Scientist: How does a small helical binder hold a surface that mixes flexible, charged arginines with prolines, nonpolar side chains and exposed backbone? That is the problem at this site on the ribonuclease P protein component of a Gemmatimonadota bacterium.

The target sequence is: MSSGGPAGFRSARGARFPKQARVTKGPEIRAVLARGRRVRTESLDVFVLPTARPRPRLGFVVPKARHTVVERNRLKRRLKEIGRIRVLGALFDVCPSVDVLVRARPAAYRASWDELNAQFLGVVEGLCSQS

The starting minibinder, 69 residues long, is: MTEEEIEESLRRKREIGERGTPEEAAKAHLEIAAVYEAIQDLFPKDDPRFQEYADAVWSIYGLLVKKAQ

Folding the sequences together gives this model.
Amino acid sequence: MSSGGPAGFRSARGARFPKQARVTKGPEIRAVLARGRRVRTESLDVFVLPTARPRPRLGFVVPKARHTVVERNRLKRRLKEIGRIRVLGALFDVCPSVDVLVRARPAAYRASWDELNAQFLGVVEGLCSQS
Amino acid sequence: MTEEEIEESLRRKREIGERGTPEEAAKAHLEIAAVYEAIQDLFPKDDPRFQEYADAVWSIYGLLVKKAQ
Repeated sequence: MSSGGPAGFRSARGARFPKQARVTKGPEIRAVLARGRRVRTESLDVFVLPTARPRPRLGFVVPKARHTVVERNRLKRRLKEIGRIRVLGALFDVCPSVDVLVRARPAAYRASWDELNAQFLGVVEGLCSQS
Repeated sequence: MTEEEIEESLRRKREIGERGTPEEAAKAHLEIAAVYEAIQDLFPKDDPRFQEYADAVWSIYGLLVKKAQ
């Protein structure tokens, strides 16, 4: 456990998804899509852009891909949950000064929670590995 | 930044990650974003040098974060 203090020292590990940990503004989303490193998995495109901020942020794009609004919203909620519970904390430890944008591919609609989790975390943990 | 300036910046940051203090590394890793942007401005994505420098950036970033902890 890297910290146990109040918000601000380990907010990425909290059970919540605070607004400052989200990438929601259009220009910021477009910057990550345009200039970020893309890592593609079966279900996800994960874009990563280094920042000068000392804490990570996550954003999500879930295209409808011939699915219903209900299905799309469910998938988006699942990706956000993985981000909140697993990925944000991992980023703090491995690669804290980044914006990360996850774009669901059509296969994400058919993937289990465990498959999405493994793919998302696998990308994140591999991004800042030393060679 | 010129290509020479990018190379010198990466060399210095690698040295900090390998032999610097945690404080130096904490500062240096926040500077990586500017170097990455400079690489993207100088080289198109399909230039082999882009990928070579980008790989170095990510490797050095990891060293700096580990040292800062």

Colleague: The structures are all computed, and so is every verdict on whether a mutation strengthens, weakens or preserves binding. Each trial is compared with the parent sequence, meaning the best design so far.

Scientist: Is G62E+L63Y predicted to be better, worse or a tie?

Colleague: Far worse. In the binder's third helix, Gly62 only grazes the target, while Glu62 forms a salt bridge with target Arg37, packs against Cys128 and Gln130, and hydrogen-bonds to Gln130. But Tyr63 loses the contact Leu63 has with Gln130, and binder Asp41 loses its salt bridge with target Arg35. New contacts may be displacing useful ones, though neither mutation can be blamed alone.

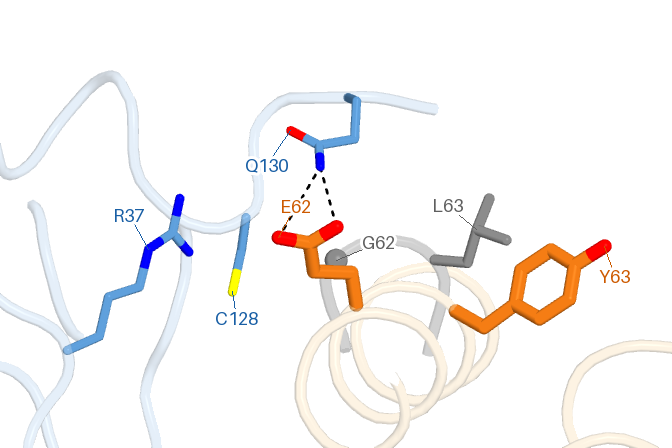
G62E+L63Y beside target Arg37, Cys128 and Gln130, with old side chains gray, new ones orange and target residues blue. In every panel, a dashed line is a polar contact in that particular model; the description keeps to bonds found in a majority of the models.

Scientist: Would W58L+Q69G be a gain or a loss?

Colleague: A large predicted loss, with no reliable binding pose. Binder Trp58, in the third helix, spreads across target Arg37, Val48, Pro50, Cys95, Val98 and Cys128, and the terminal Gln69 hydrogen-bonds to the backbone of target Asp93. Leucine probably cannot cover so broad a patch, but the two mutations are not tested separately.

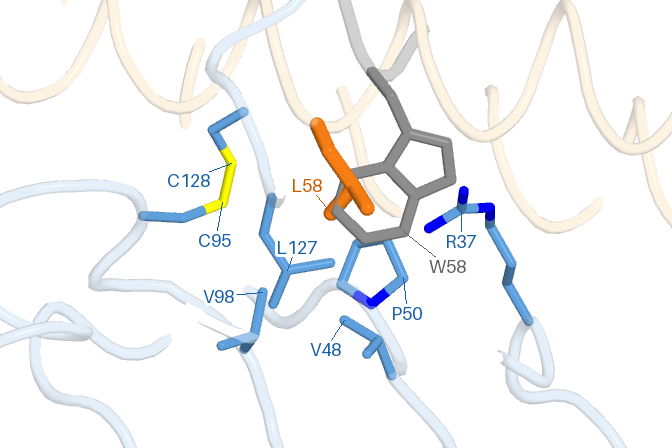
W58L among target Arg37, Val48, Pro50, Cys95, Val98, Leu127 and Cys128.

Scientist: Does Q40H improve predicted recognition of the target?

Colleague: Yes, predicted recognition improves, so this becomes the parent sequence. Gln40, in the binder's second helix, hydrogen-bonds to both the side chain and the backbone of target Arg35. Histidine gives up the side-chain bond but keeps the backbone bond and the packing, and its flat, more rigid ring may lie better against the arginine. Nearby, binder Tyr36 gains a hydrogen bond to the Arg35 backbone as Glu37 loses one.

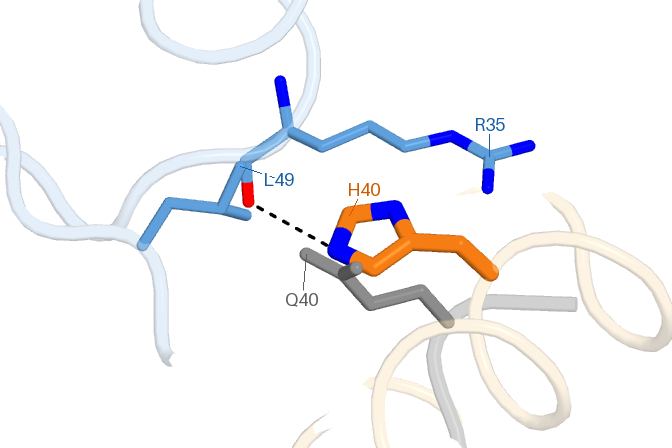
Q40H beside target Arg35 and Leu49.

Scientist: Is Y53H predicted to raise or lower binding?

Colleague: It is predicted to lower it sharply, and the model finds no convincing pose. Binder Tyr53, in the third helix, has no lasting contact with the target, so the interface doesn't explain this. Perhaps the tyrosine supports the binder's own fold.

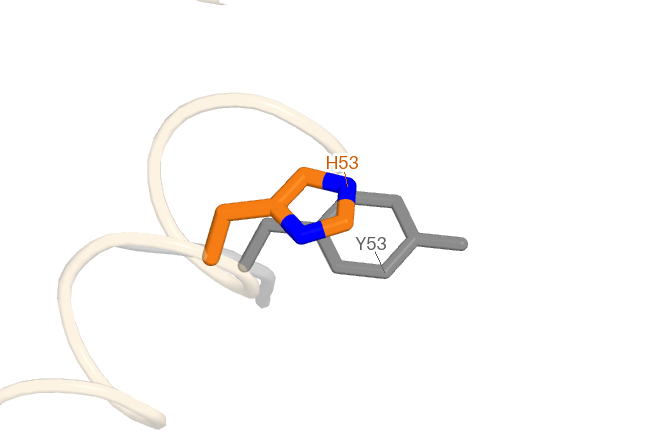
Y53H overlaid on the parent's pose, with no target residue near enough to draw.

Scientist: Is H40D an upgrade on the parent sequence?

Colleague: No, it is predicted to be a big downgrade. Binder Asp40 still packs against target Arg35 and even forms a salt bridge with it, but the backbone hydrogen bond is gone. Glutamine and histidine can both donate such a bond, whereas charged aspartate cannot. That bond seems worth more here than an added charge pair.

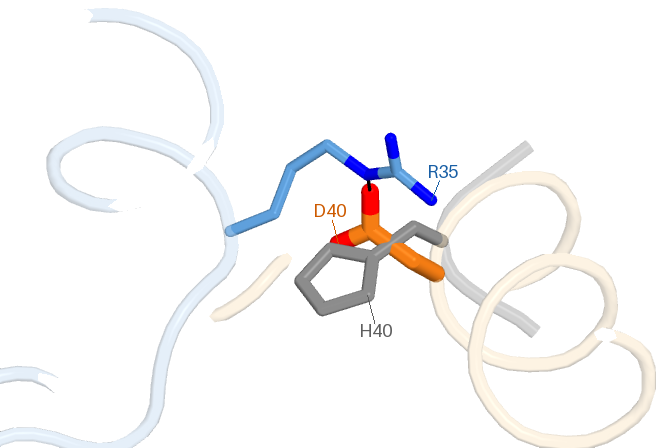
H40D beside target Arg35.

Scientist: Weaker or stronger in the model with L30T?

Colleague: Weaker, by prediction. Leu30, in the binder's second helix, rests against Pro54 in a target loop. The shorter threonine only brushes target Thr51 and Ala52, and binder Ile32 also loses its packing on target Pro50. Reaching Pro54 appears to take a longer nonpolar side chain.

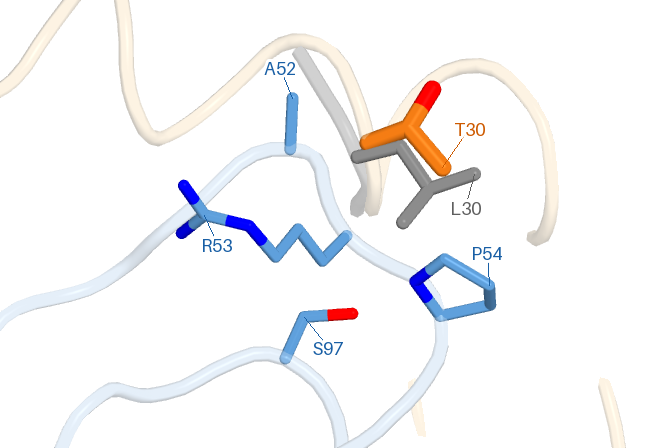
L30T near target Ala52, Arg53, Pro54 and Ser97.

Scientist: Better, worse or a tie for Y36K+E37I?

Colleague: Far worse in the model, which cannot place the binder with confidence. Both positions are in the second helix. Tyr36 packs against target Leu49 and Pro50 and hydrogen-bonds to the Arg35 backbone, while Glu37 only skims Arg35. Losing the ring and bringing a positive charge toward an arginine-rich surface could both hurt, but so could removing the glutamate.

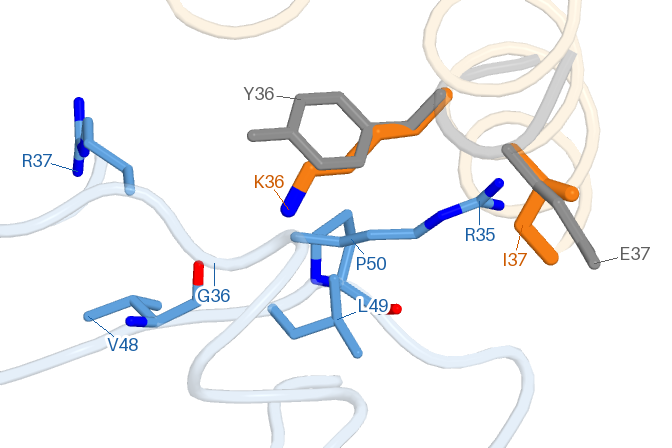
Y36K+E37I overlaid on the parent's pose, near target Arg35, Gly36, Arg37, Val48, Leu49 and Pro50.

Scientist: Is H29T+K66R a gain or a loss?

Colleague: Neither, as computed, so the parent sequence stays. His29, in the binder's second helix, hydrogen-bonds to target Ser97, whereas threonine makes only glancing contact with Ser97 and Thr51. In the third helix, Lys66 has no stable contact and Arg66 merely grazes target Cys128, Ser129 and Ser131. Binder Leu30 gains packing against target Arg53. The Ser97 bond looks dispensable, unless these small gains offset it.

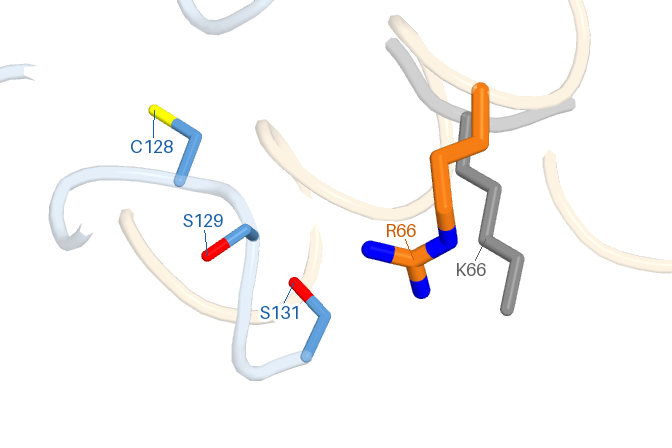
K66R near target Cys128, Ser129 and Ser131.

Scientist: Does Y36L+S59A give better modelled recognition?

Colleague: No, predicted recognition is much worse. Binder Leu36 still packs against target Pro50, but loses Leu49 and the hydrogen bond to the Arg35 backbone. In the third helix, Ala59 gives up only the faint contact of Ser59 with target Gln130. I suspect position 36 needs both a ring and a hydrogen-bonding group, although each replacement of Tyr36 comes with another mutation.

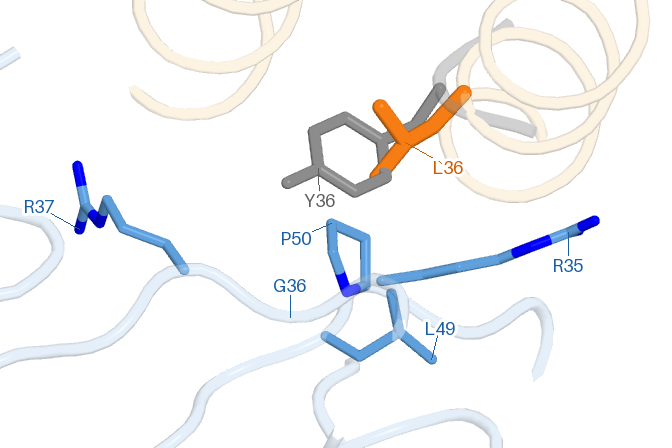
Y36L near target Arg35, Gly36, Arg37, Leu49 and Pro50.

Scientist: Would L30N be expected to raise or lower binding?

Colleague: It is expected to lower it, and by a lot. Binder Asn30 just brushes target Ala52 and misses Pro54, and binder Ile32 again loses its packing on target Pro50. Asparagine is more polar than threonine and fares worse, which fits a preference for a hydrophobic side chain here.

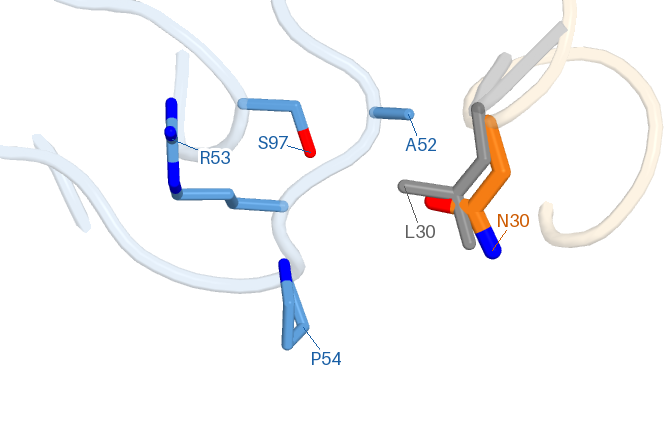
L30N near target Ala52, Arg53, Pro54 and Ser97.

Scientist: Is G17A+S59K an upgrade?

Colleague: No, a steep downgrade is predicted, with no dependable pose. Gly17, in the binder's first helix, has no lasting target contact, and Ser59 only skims target Gln130, so lost contacts say little. Alanine might crowd the fold, or lysine might suit this basic target poorly.

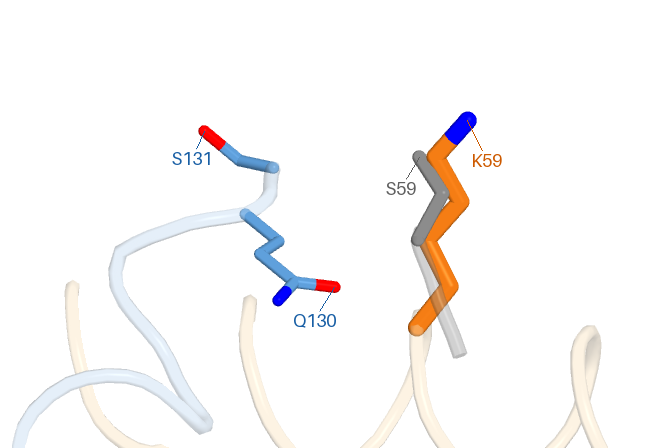
S59K near target Gln130 and Ser131.

Scientist: Is the binder predicted to be weaker or stronger with D41E?

Colleague: Weaker in the model. Asp41, in the second helix, forms a salt bridge with target Arg35, while glutamate holds no steady contact. The charge is the same, so the extra methylene probably misplaces the carboxylate or leaves it too mobile.

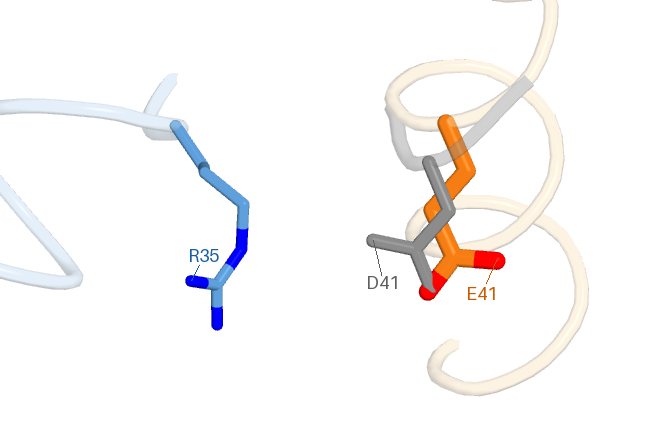
D41E beside target Arg35.

Scientist: How would you call H29T+Y61M: better, worse or a tie?

Colleague: Better by prediction, and both mutations enter the parent sequence. Tyr61, in the binder's third helix, packs against target Pro50, Cys95, Ser97 and Cys128 and hydrogen-bonds to the Ser97 backbone. Methionine lets go of Ser97 but keeps the rest, and its flexible chain may fit that nonpolar patch more closely. Thr29 again drops the bond to Ser97, while binder Leu30 gains target Arg53 and binder Ile32 loosens from Pro50. The earlier tie with H29T+K66R hints that methionine matters, but Y61M is never tested alone.

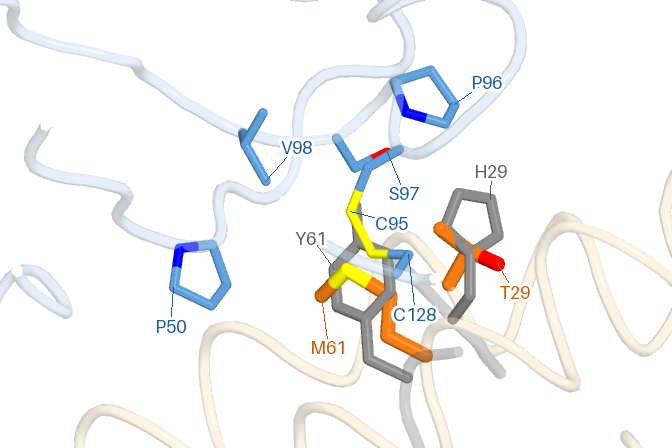
H29T+Y61M near target Pro50, Cys95, Pro96, Ser97, Val98 and Cys128.

Scientist: A gain or a loss with V65A?

Colleague: Neither is predicted, and valine stays. Late in the third helix, Val65 packs against target Pro96, while alanine only grazes the stretch from Asp93 to Pro96. Binder Trp58 also loses its packing on target Val98. The position seems tolerant, perhaps because it lies at the rim of the interface.

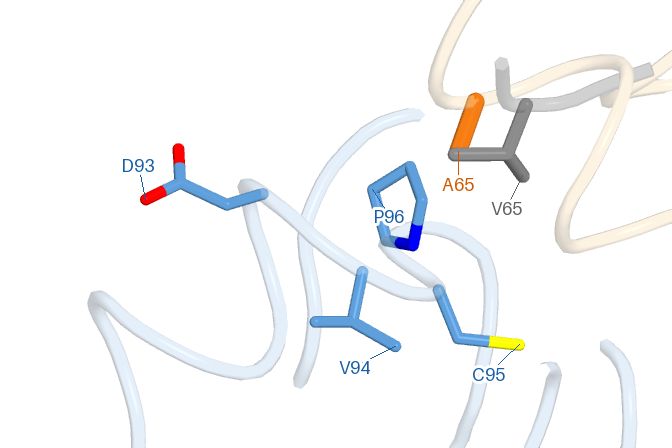
V65A near target Asp93, Val94, Cys95 and Pro96.

Scientist: Does Q69R improve computed recognition?

Colleague: No, predicted recognition is about the same, so glutamine stays. At the binder's end, either residue hydrogen-bonds to the backbone of target Asp93, and arginine adds no salt bridge. Binder Leu63 gains packing against target Gln130, with no evident benefit.

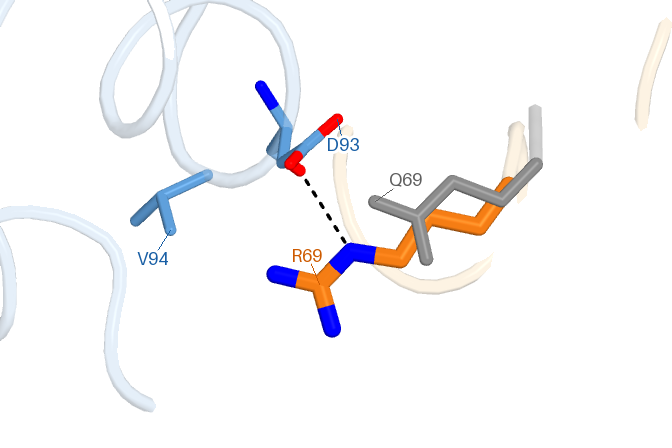
Q69R near target Asp93 and Val94.

Scientist: Is I32Y predicted to raise or lower binding?

Colleague: The prediction is a large drop. At this second-helix position, both isoleucine and tyrosine only skim target Pro50. Yet with tyrosine, binder Ala33 loses its packing on Pro50 and Tyr36 loses its hydrogen bond to the Arg35 backbone. The bulky ring may push the helix out of position.

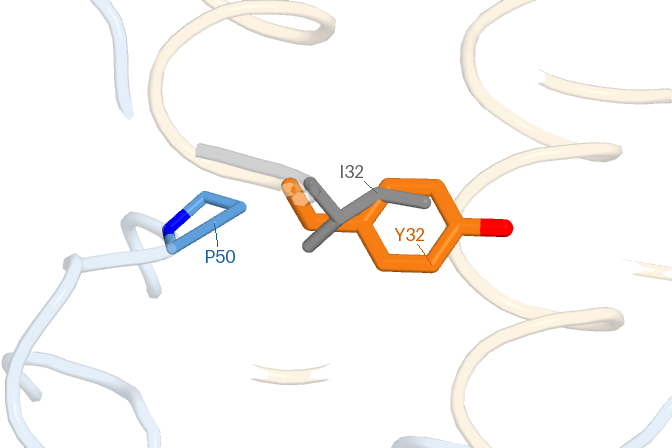
I32Y beside target Pro50.

Scientist: Which design comes out best overall?

Colleague: The one carrying H29T+Q40H+Y61M. It is predicted to bind far better than the starting design, and its modelled interface is a confident one.

Its sequence is: MTEEEIEESLRRKREIGERGTPEEAAKATLEIAAVYEAIHDLFPKDDPRFQEYADAVWSIMGLLVKKAQ

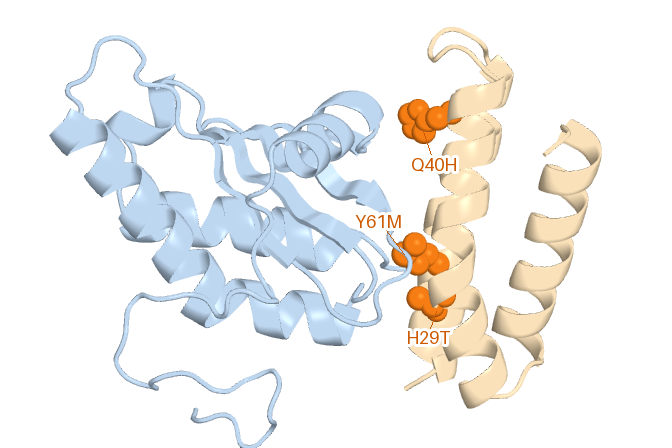
The whole final complex, with the target pale blue, the binder pale orange and side chains that differ from the start as orange spheres.

Scientist: So what does this target want from a binder?

Colleague: The predictions favor nonpolar cover around target Pro50 and precise polar contacts at Arg35. The cover comes from the binder's broad Trp58 ring, flexible Met61 (paired with Thr29), small Ala33 and aromatic Tyr36, with hydrophobic Leu30 reaching target Pro54. The case for Trp58 and Tyr36 rests on their contacts and on paired mutations. At target Arg35, the predictions favor backbone hydrogen bonds from Tyr36 and His40 and a salt bridge from the short Asp41, while binder Lys45 bonds to the neighboring Ala34 backbone. Binder positions 65 and 69 look more forgiving.

They disfavor short polar residues at binder position 30, a bulky ring at 32, aspartate at 40, a longer acid at 41 and histidine in place of Tyr53. Above all, they argue against gaining a salt bridge at the cost of contacts already in place.